# Designing a minibinder against a bacterial DUF3828 domain-containing protein

Target sequence: MRYLPAAAIMLVLSGPAFAGPPSDAVRYFYRNIGSETEPDNRDRFTGLARAALDANERVANGGGEACIDFILALDSQDLDQNQIDSSLTLNETVNGPTATVIADFTLFRQPHEVEWSLQQVDGVWKVADIASRTGNWRLSGLRCG

Starting binder: DEDDVIRIFRYQGRAPSPEERARYRQRLKAALRRAGMTFQQGLRLFRRHERRRRRRQRRQRRQ

Here is the predicted structure of the unmutated complex.
């Protein structure tokens, strides 16, 4: 009996980088710029990020000075959707029920790198923290009140 | 005063130098103060107006 040679078909898939549900959860905020602090989006957040957003909302509603006075996703008070659309890349790393998504983009000729930390809660990827490597800030580290 | 906030937010995208952007940030802060708005309130107002503008532009392109 003769064995036929096994043909190993190596397909080089030249497609877009694999982006899972963690990246989809992050991309929402780059399609909806400035929506991180909107109350209708609060259930997209968990952990320290949710606590920080709740604290910011309490201070703002109480007439105090809001501690979030910039756009978290953009690492900036400055905004241009076209520049985000043309430069944004998301790089996802998943480790069990946690994930990190690194957003890199250029805004007004300045490079920005924003790190999104996510946790899976009841099957849904929620944002647990936001930090800027370029701006040297962390949402959970912002003092509100 | 709300119109000033919207205009300044939109204009920031056209001021590429760091010095020009610093001046626009100060103008935005002043406009927000005059309108009695926080940064987040001004941003929400701007986002609403940009959504309306984009819808009108899409309709005009289609017919």
């Amino acid at each position: 009996m003769r064995y036929l040679p096994a043909a190993a078909i190596m397909l080089v898939l030249s497609g877009p980088a694999f982006a899972g549900p963690p990246s989809d959860a992050v991309r929402y905020f780059y399609r909806n710029i400035g929506s991180e602090t909107e109350p209708d989006n609060r259930d997209r957040f968990t952990g320290l990020a949710r606590a920080a957003l709740d604290a910011n909302e309490r201070v703002a509603n109480g007439g105090g000075e809001a501690c979030i006075d910039f756009i978290l996703a953009l690492d900036s008070q400055d905004l241009d959707q076209n520049q985000i659309d043309s430069s944004l890349t998301l790089n996802e790393t998943v480790n069990g029920p946690t994930a990190t998504v690194i957003a890199d983009f250029t805004l007004f000729r300045q490079p920005h790198e924003v790190e999104w930390s996510l946790q899976q809660v009841d099957g849904v990827w929620k944002v647990a923290d936001i930090a800027s490597r370029t701006g040297n800030w962390r949402l959970s580290g912002l003092r509100c009140g | 005063d709300e119109d000033d906030v919207i205009r300044i937010f939109r204009y920031q995208g056209r001021a590429p130098s760091p010095e020009e952007r610093a001046r626009y940030r100060q103008r935005l802060k002043a406009a927000l103060r005059r309108a009695g708005m926080t940064f987040q309130q001004g941003l929400r107002l701007f986002r609403r107006h940009e959504r309306r503008r984009r819808r009108r532009q899409r309709r005009q392109r289609r017919q």

All complexes described here are models, and the binding outcomes are predicted from them rather than measured.

## Trial 1: L43→D

Problem: Binder L43, in helix 3, rests against the target's G34 and I71. Does L43→D make the binder stickier in the prediction?

Solution: No, far less sticky. The model finds no reliable binding arrangement, probably because a short, charged side chain suits this nonpolar patch poorly. The starting design remains the incumbent.

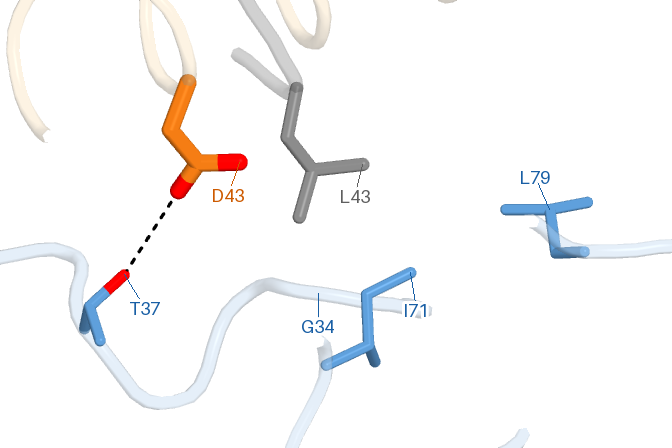
L43→D near target G34, T37, I71 and L79, with the old side chain gray, the new one orange and target residues blue. Only one of the repeated predictions is pictured each time, with dashes for its possible hydrogen bonds; the description keeps to bonds found in a majority of the models.

## Trial 2: F9→H, R21→K, F46→M

Problem: In the binder, F9 in helix 1 has no lasting target contact, R21 in helix 2 leans on target F108, and F46 in helix 3 grazes target L79. Would you keep this variant or drop it?

Solution: Either way; predicted binding hardly shifts. The binder repositions, with H9 against target D78 and K21 hydrogen-bonding to target Q110, while binder F39 loses target I71 and Q77. Gains and losses may cancel. The incumbent stays.

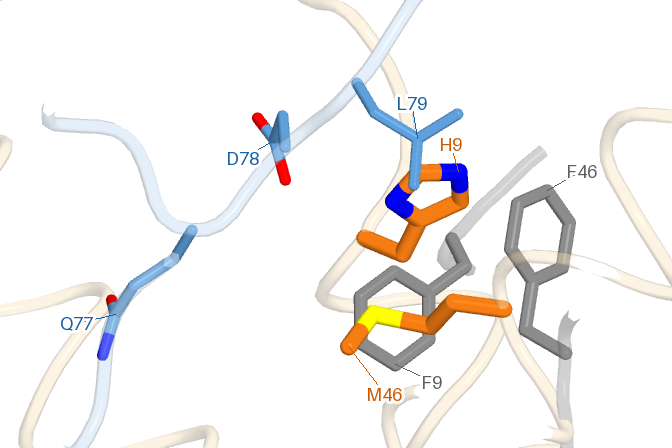
F9→H and F46→M near target Q77, D78 and L79.

## Trial 3: Q40→R, R44→F, F46→M

Problem: In binder helix 3, Q40 touches target T37 and hydrogen-bonds to the backbone of target I68 and F70. R44 bonds to the T37 backbone, and F46 brushes target L79. Are these mutations likely to make the binder stickier?

Solution: No, likely less sticky, with no dependable placement. Disrupted backbone hydrogen bonds are a plausible cause, though no single mutation can be blamed. The incumbent stays.

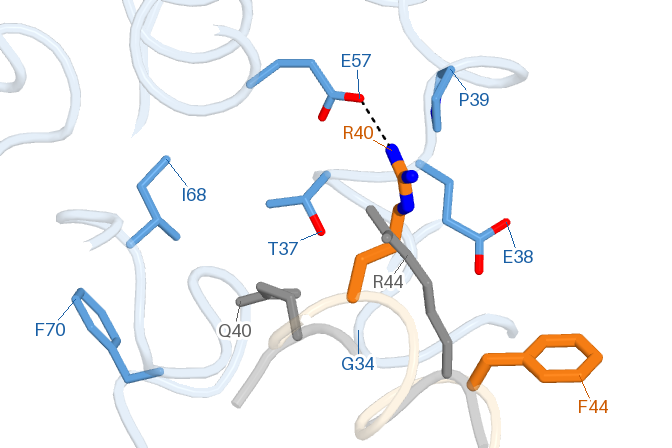
Q40→R and R44→F near target T37, E38, I68 and F70.

## Trial 4: R54→Q

Problem: Binder R54, farther along helix 3, makes no consistent target contact. Might R54→Q be expected to bind more poorly?

Solution: No; binding should be similar. Q54 also stays clear of the target, which probably explains the indifference. The mutation is not kept.

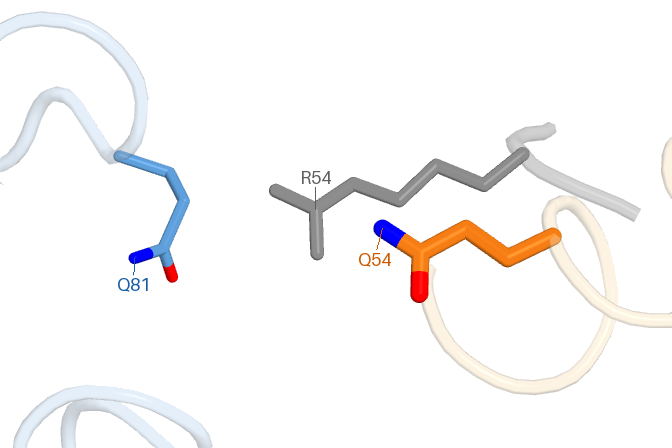
R54→Q with target Q81.

## Trial 5: G13→S, S17→F, F46→E

Problem: Binder G13, in helix 1, skims target L79, D80, Q83 and F108. Loop residue S17 has no regular partner, and F46 grazes target L79. In the model, do these mutations help or hurt?

Solution: Neither. S13 only skims the target, and F17 and E46 do not engage it, perhaps explaining the tie. Binder R47 trades target I33, G34 and S35 for L79. The incumbent stays.

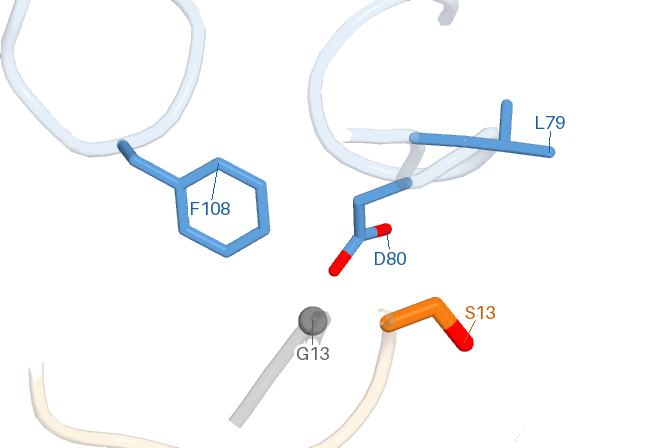
G13→S near target L79, D80 and F108.

## Trial 6: G13→A

Problem: Binder G13 has only glancing contacts with target L79, D80, Q83 and F108. I only have budget for variants predicted to improve binding. Does G13→A qualify?

Solution: It qualifies; predicted binding rises sharply. A13 nestles against target D80 and F108, and binder Q12 gains a hydrogen bond to the target's L79 backbone. The methyl group probably fills a small gap, and alanine may also steady the helix. This becomes the incumbent.

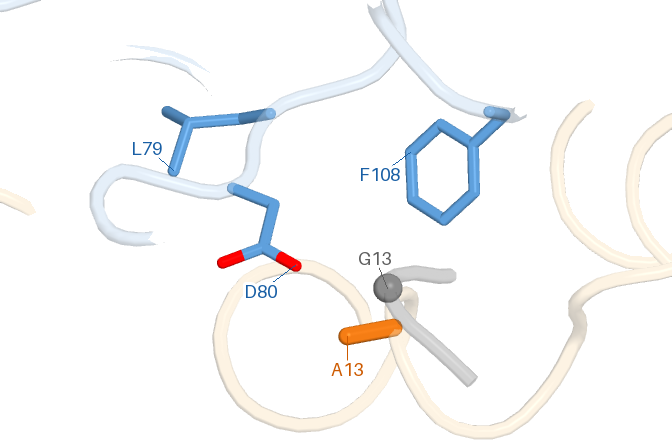
G13→A near target L79, D80 and F108.

## Trial 7: R44→V

Problem: In the incumbent, R44 hydrogen-bonds to the target's T37 backbone, lies against E38 and forms a salt bridge with E57. Does R44→V make the modelled binder stickier?

Solution: No, much less sticky. No convincing complex emerges, presumably because valine can supply neither the side-chain hydrogen bond nor the charge. The incumbent stays.

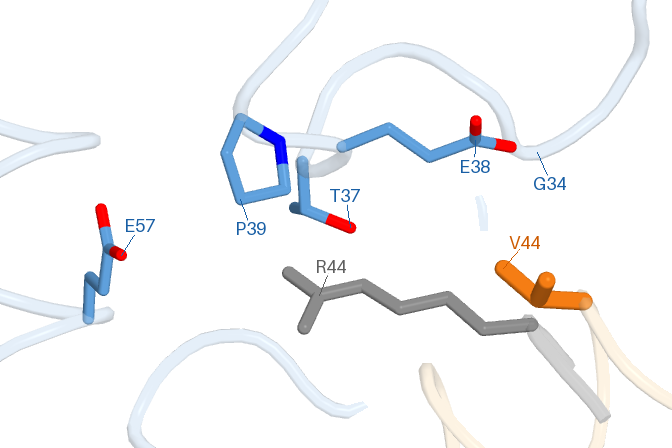
R44→V near target T37, E38 and E57.

## Trial 8: R44→A

Problem: Binder R44 reaches target T37, E38 and E57. Would you keep the R44→A variant or drop it?

Solution: Drop it; predicted binding suffers, though less than with valine. A44 merely brushes target E38, and binder Q12 loses its bond to target L79. The missing polar contacts likely matter again, while alanine's ease in a helix may soften the loss.

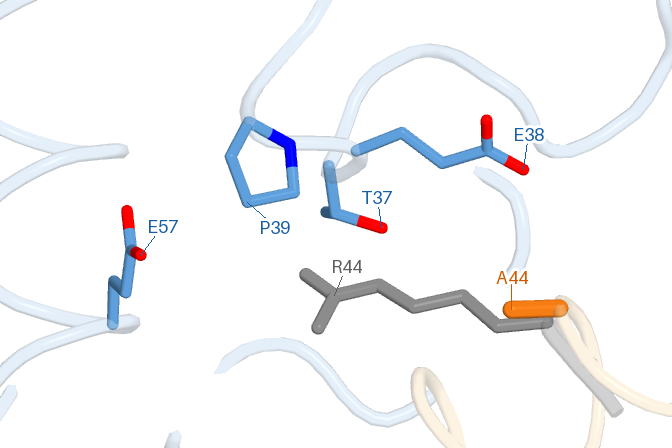
R44→A near target T37, E38 and E57.

## Trial 9: R44→F

Problem: Binder R44 combines polar bonds to target T37 and E57 with packing against E38. Is R44→F likely to make the binder stickier?

Solution: No, likely far less sticky. F44 still meets target E38, but R44's polar bonds vanish, along with binder Q40's hydrogen bonds to target T37 and F70. Bulk apparently cannot replace arginine's chemistry. The incumbent stays.

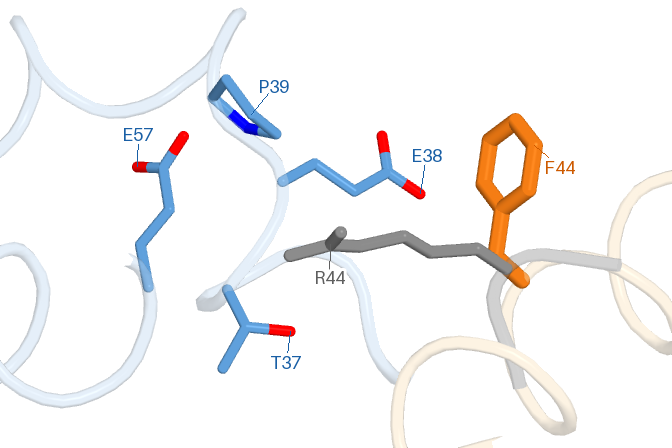
R44→F near target T37, E38 and E57.

## Trial 10: Q12→L

Problem: Binder Q12, in helix 1, sits against target D78 and L79 and bonds to the L79 backbone. Might Q12→L be expected to bind more poorly?

Solution: No; binding should be similar. L12 only grazes target L79, but binder A13 now presses on it, and binder A15 meets target D80 and F108. This packing may offset the lost bond. The incumbent stays.

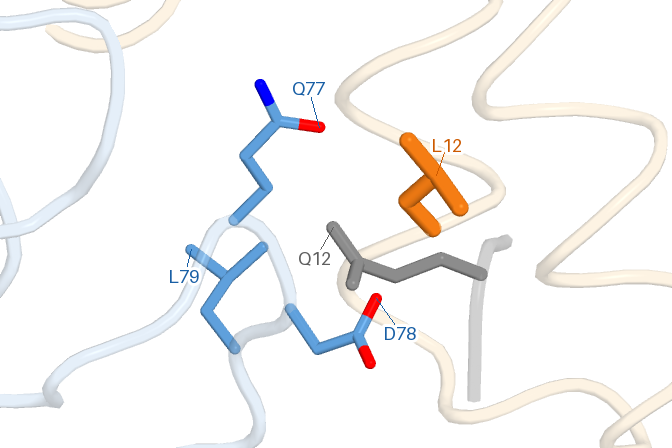
Q12→L near target Q77, D78 and L79.

## Trial 11: R25→Y, L43→K, R47→K

Problem: Binder R25, in helix 2, forms a salt bridge with target D78, and L43 covers target G34 and I71. R47, in helix 3, bonds to the target's I33 backbone, touches G34 and S35, and pairs with E38. Are these mutations predicted to help or hurt?

Solution: They hurt badly, leaving no trustworthy binding arrangement. Losing a salt bridge, charging a nonpolar contact and shortening residue 47 could each contribute. The incumbent stays.

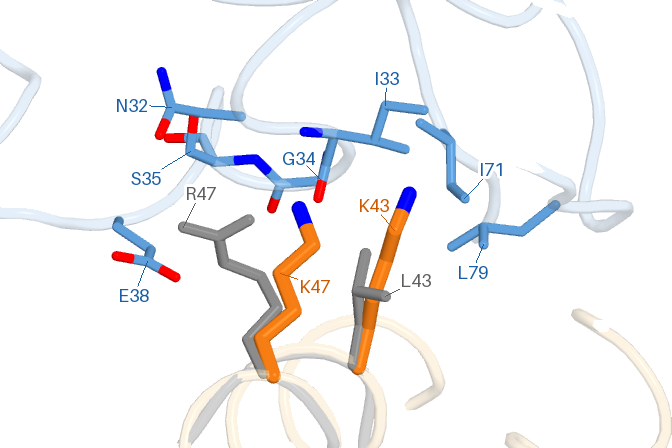
R47→K and L43→K, laid onto the earlier design's pose, near target I33, G34, E38 and I71.

## Trial 12: Q12→L, E20→D, R61→E

Problem: Binder Q12 contacts target D78 and L79, while E20 in helix 2 and R61 in helix 3 have no stable target partners. My budget covers only predicted improvements. Does this combination qualify?

Solution: It qualifies; predicted binding goes up. L12 grazes target L79, binder A15 meets target D80 and F108, and binder T38 gains target A60. Q12→L alone was neutral, so the other mutations probably contribute, but neither engages the target and the contacts leave the gain unexplained. All three enter the new incumbent.

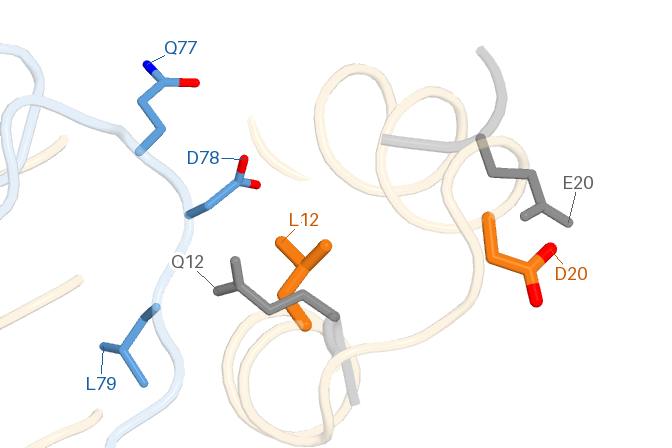
Q12→L and E20→D with target Q77, D78 and L79.

## Trial 13: P16→A, R25→K, R52→E

Problem: Binder R25 lies against target Q77 and pairs with D78. P16 in a loop and R52 in helix 3 lack persistent target contacts. Do these mutations make the modelled binder stickier?

Solution: Yes, stickier. K25 preserves both interactions, A16 brushes target F108, and binder A15 loses its packing. The contacts offer no clear explanation, though E52, away from the target, might ease repulsion within the arginine-rich helix. This variant becomes the incumbent.

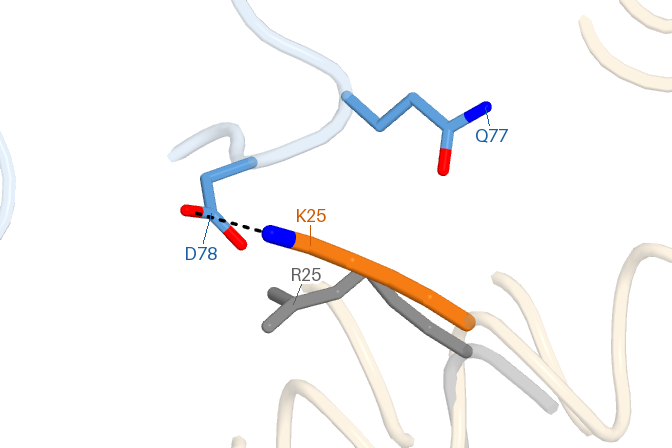
R25→K near target Q77 and D78.

## Trial 14: Y24→R, Q40→T, R44→A

Problem: Binder Y24, in helix 2, has no regular target contact. Q40 hydrogen-bonds to target T37, I68 and F70, and R44 engages target T37, E38 and E57. Would you keep this variant or drop it?

Solution: Drop it; predicted binding suffers greatly. T40 bonds to target N56 instead, A44 retains only target E38, and R24 stays unengaged. The shorter side chains probably cannot sustain the polar network.

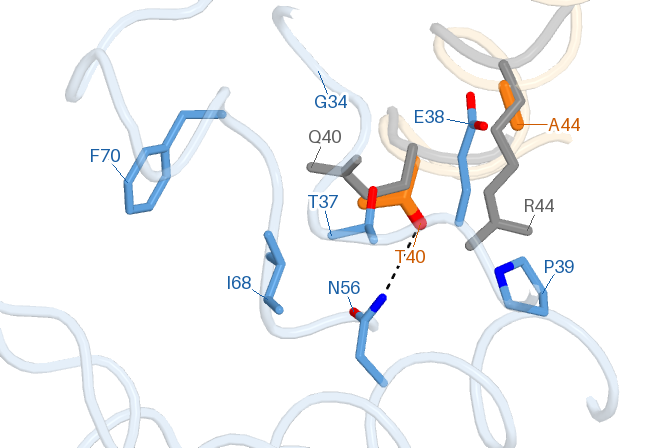
Q40→T and R44→A near target T37, E38, N56, I68 and F70.

## Trial 15: A13→L, Q40→E, R44→Y

Problem: Binder A13 rests on target L79, while Q40 and R44 both bond to target T37 and anchor neighboring residues. Are these mutations likely to make the binder stickier?

Solution: No, likely much less sticky, and the model cannot place the binder with confidence. Leucine may crowd position 13, glutamate lacks glutamine's hydrogen-bond donor, and tyrosine lacks arginine's charge; their effects cannot be separated. The incumbent stays.

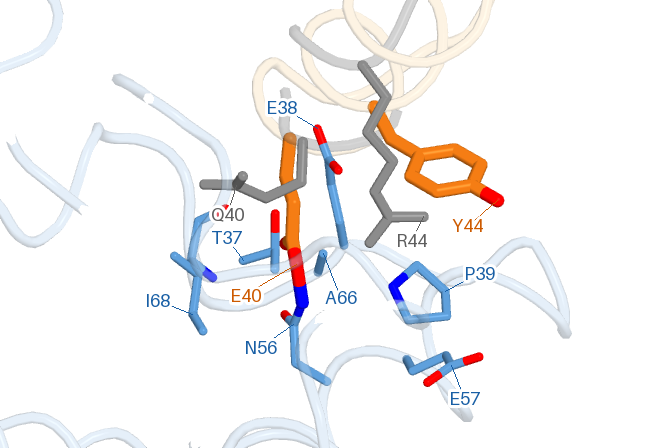
Q40→E and R44→Y near target T37, E38, E57 and I68.

## Trial 16: L43→V, R44→K, R47→K

Problem: Binder L43 covers target G34 and I71, R44 pairs with target E57, and R47 with target E38. Both arginines also bond to the target backbone. Might this variant be expected to bind more poorly?

Solution: Yes, far poorer binding is expected, with no well-defined complex. Preserving charge and nonpolar character is not enough here, which suggests that reach and shape matter at one or more of these positions. The incumbent stays.

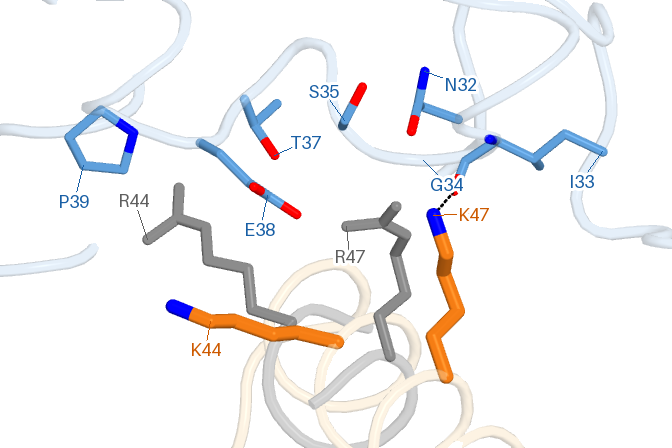
R47→K and R44→K near target I33, G34, S35, T37 and E38.

## Trial 17: Q41→Y

Problem: Binder Q41, in helix 3, lightly touches target A60 and N61. In the model, does Q41→Y help or hurt?

Solution: It hurts. Y41 finds no lasting contact, binder R44 loses some of its hold on target T37, and binder K25 loses target Q77. The ring may disturb how the binder sits. The incumbent stays.

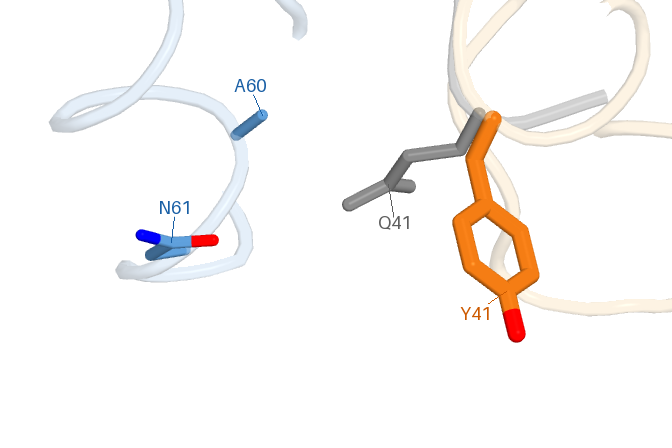
Q41→Y near target A60 and N61.

## Trial 18: R21→Y, F39→I, R47→L

Problem: Binder R21 contacts target D78 and F108. F39, in helix 3, nests among target D69, F70, I71 and Q77, and R47 grips target I33 through S35 and E38. I can fund only predicted improvements. Does this variant qualify?

Solution: It doesn't; predicted binding falls steeply, and no credible placement remains. Removing salt bridges and an aromatic anchor together is the probable cause. The incumbent stays.

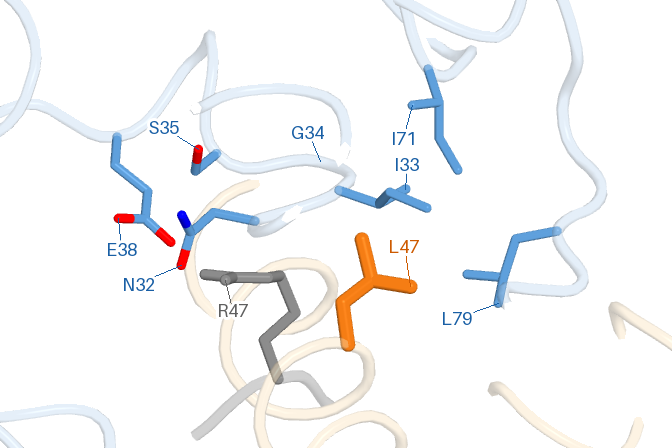
R47→L near target I33, G34, S35 and E38.

## What the target wants from a binder

The best design comes from trial 13. It carries Q12→L, G13→A, P16→A, E20→D, R25→K, R52→E and R61→E, and is predicted to bind far better than the start.

Final binder: DEDDVIRIFRYLARAASPEDRARYKQRLKAALRRAGMTFQQGLRLFRRHERERRRRQRRQERQ

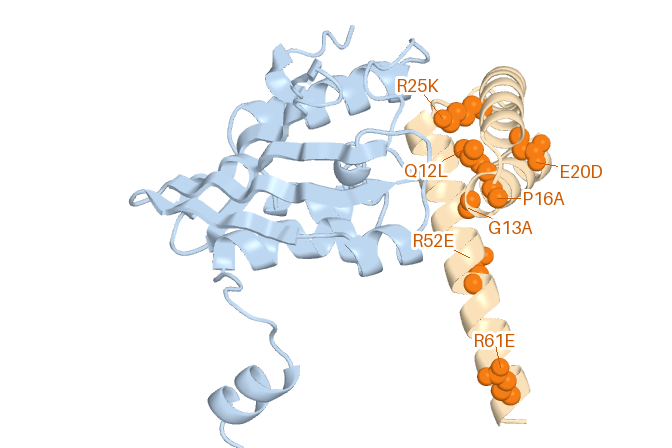
The final complex, with the target pale blue, the binder pale orange and side chains that differ from the start as orange spheres.

The predictions favor a nonpolar core on binder helix 3, with F39 against target D69, F70, I71 and Q77, and L43 against target G34 and I71. Around it they favor long polar side chains: Q40 bonds to the target's I68 and F70 backbone, R44 to target T37 and E57, and R47 to target I33 and E38. The evidence is strongest for L43 and R44, since F39, Q40 and R47 change only in combinations.

Elsewhere, the models favor alanine at binder position 13, beside target L79, and positive side chains at 21 and 25, facing target D78, with lysine acceptable at 25. They argue against aspartate at 43, nonpolar replacements at 44, tyrosine at 41, and shortening several of the helix 3 anchors at once.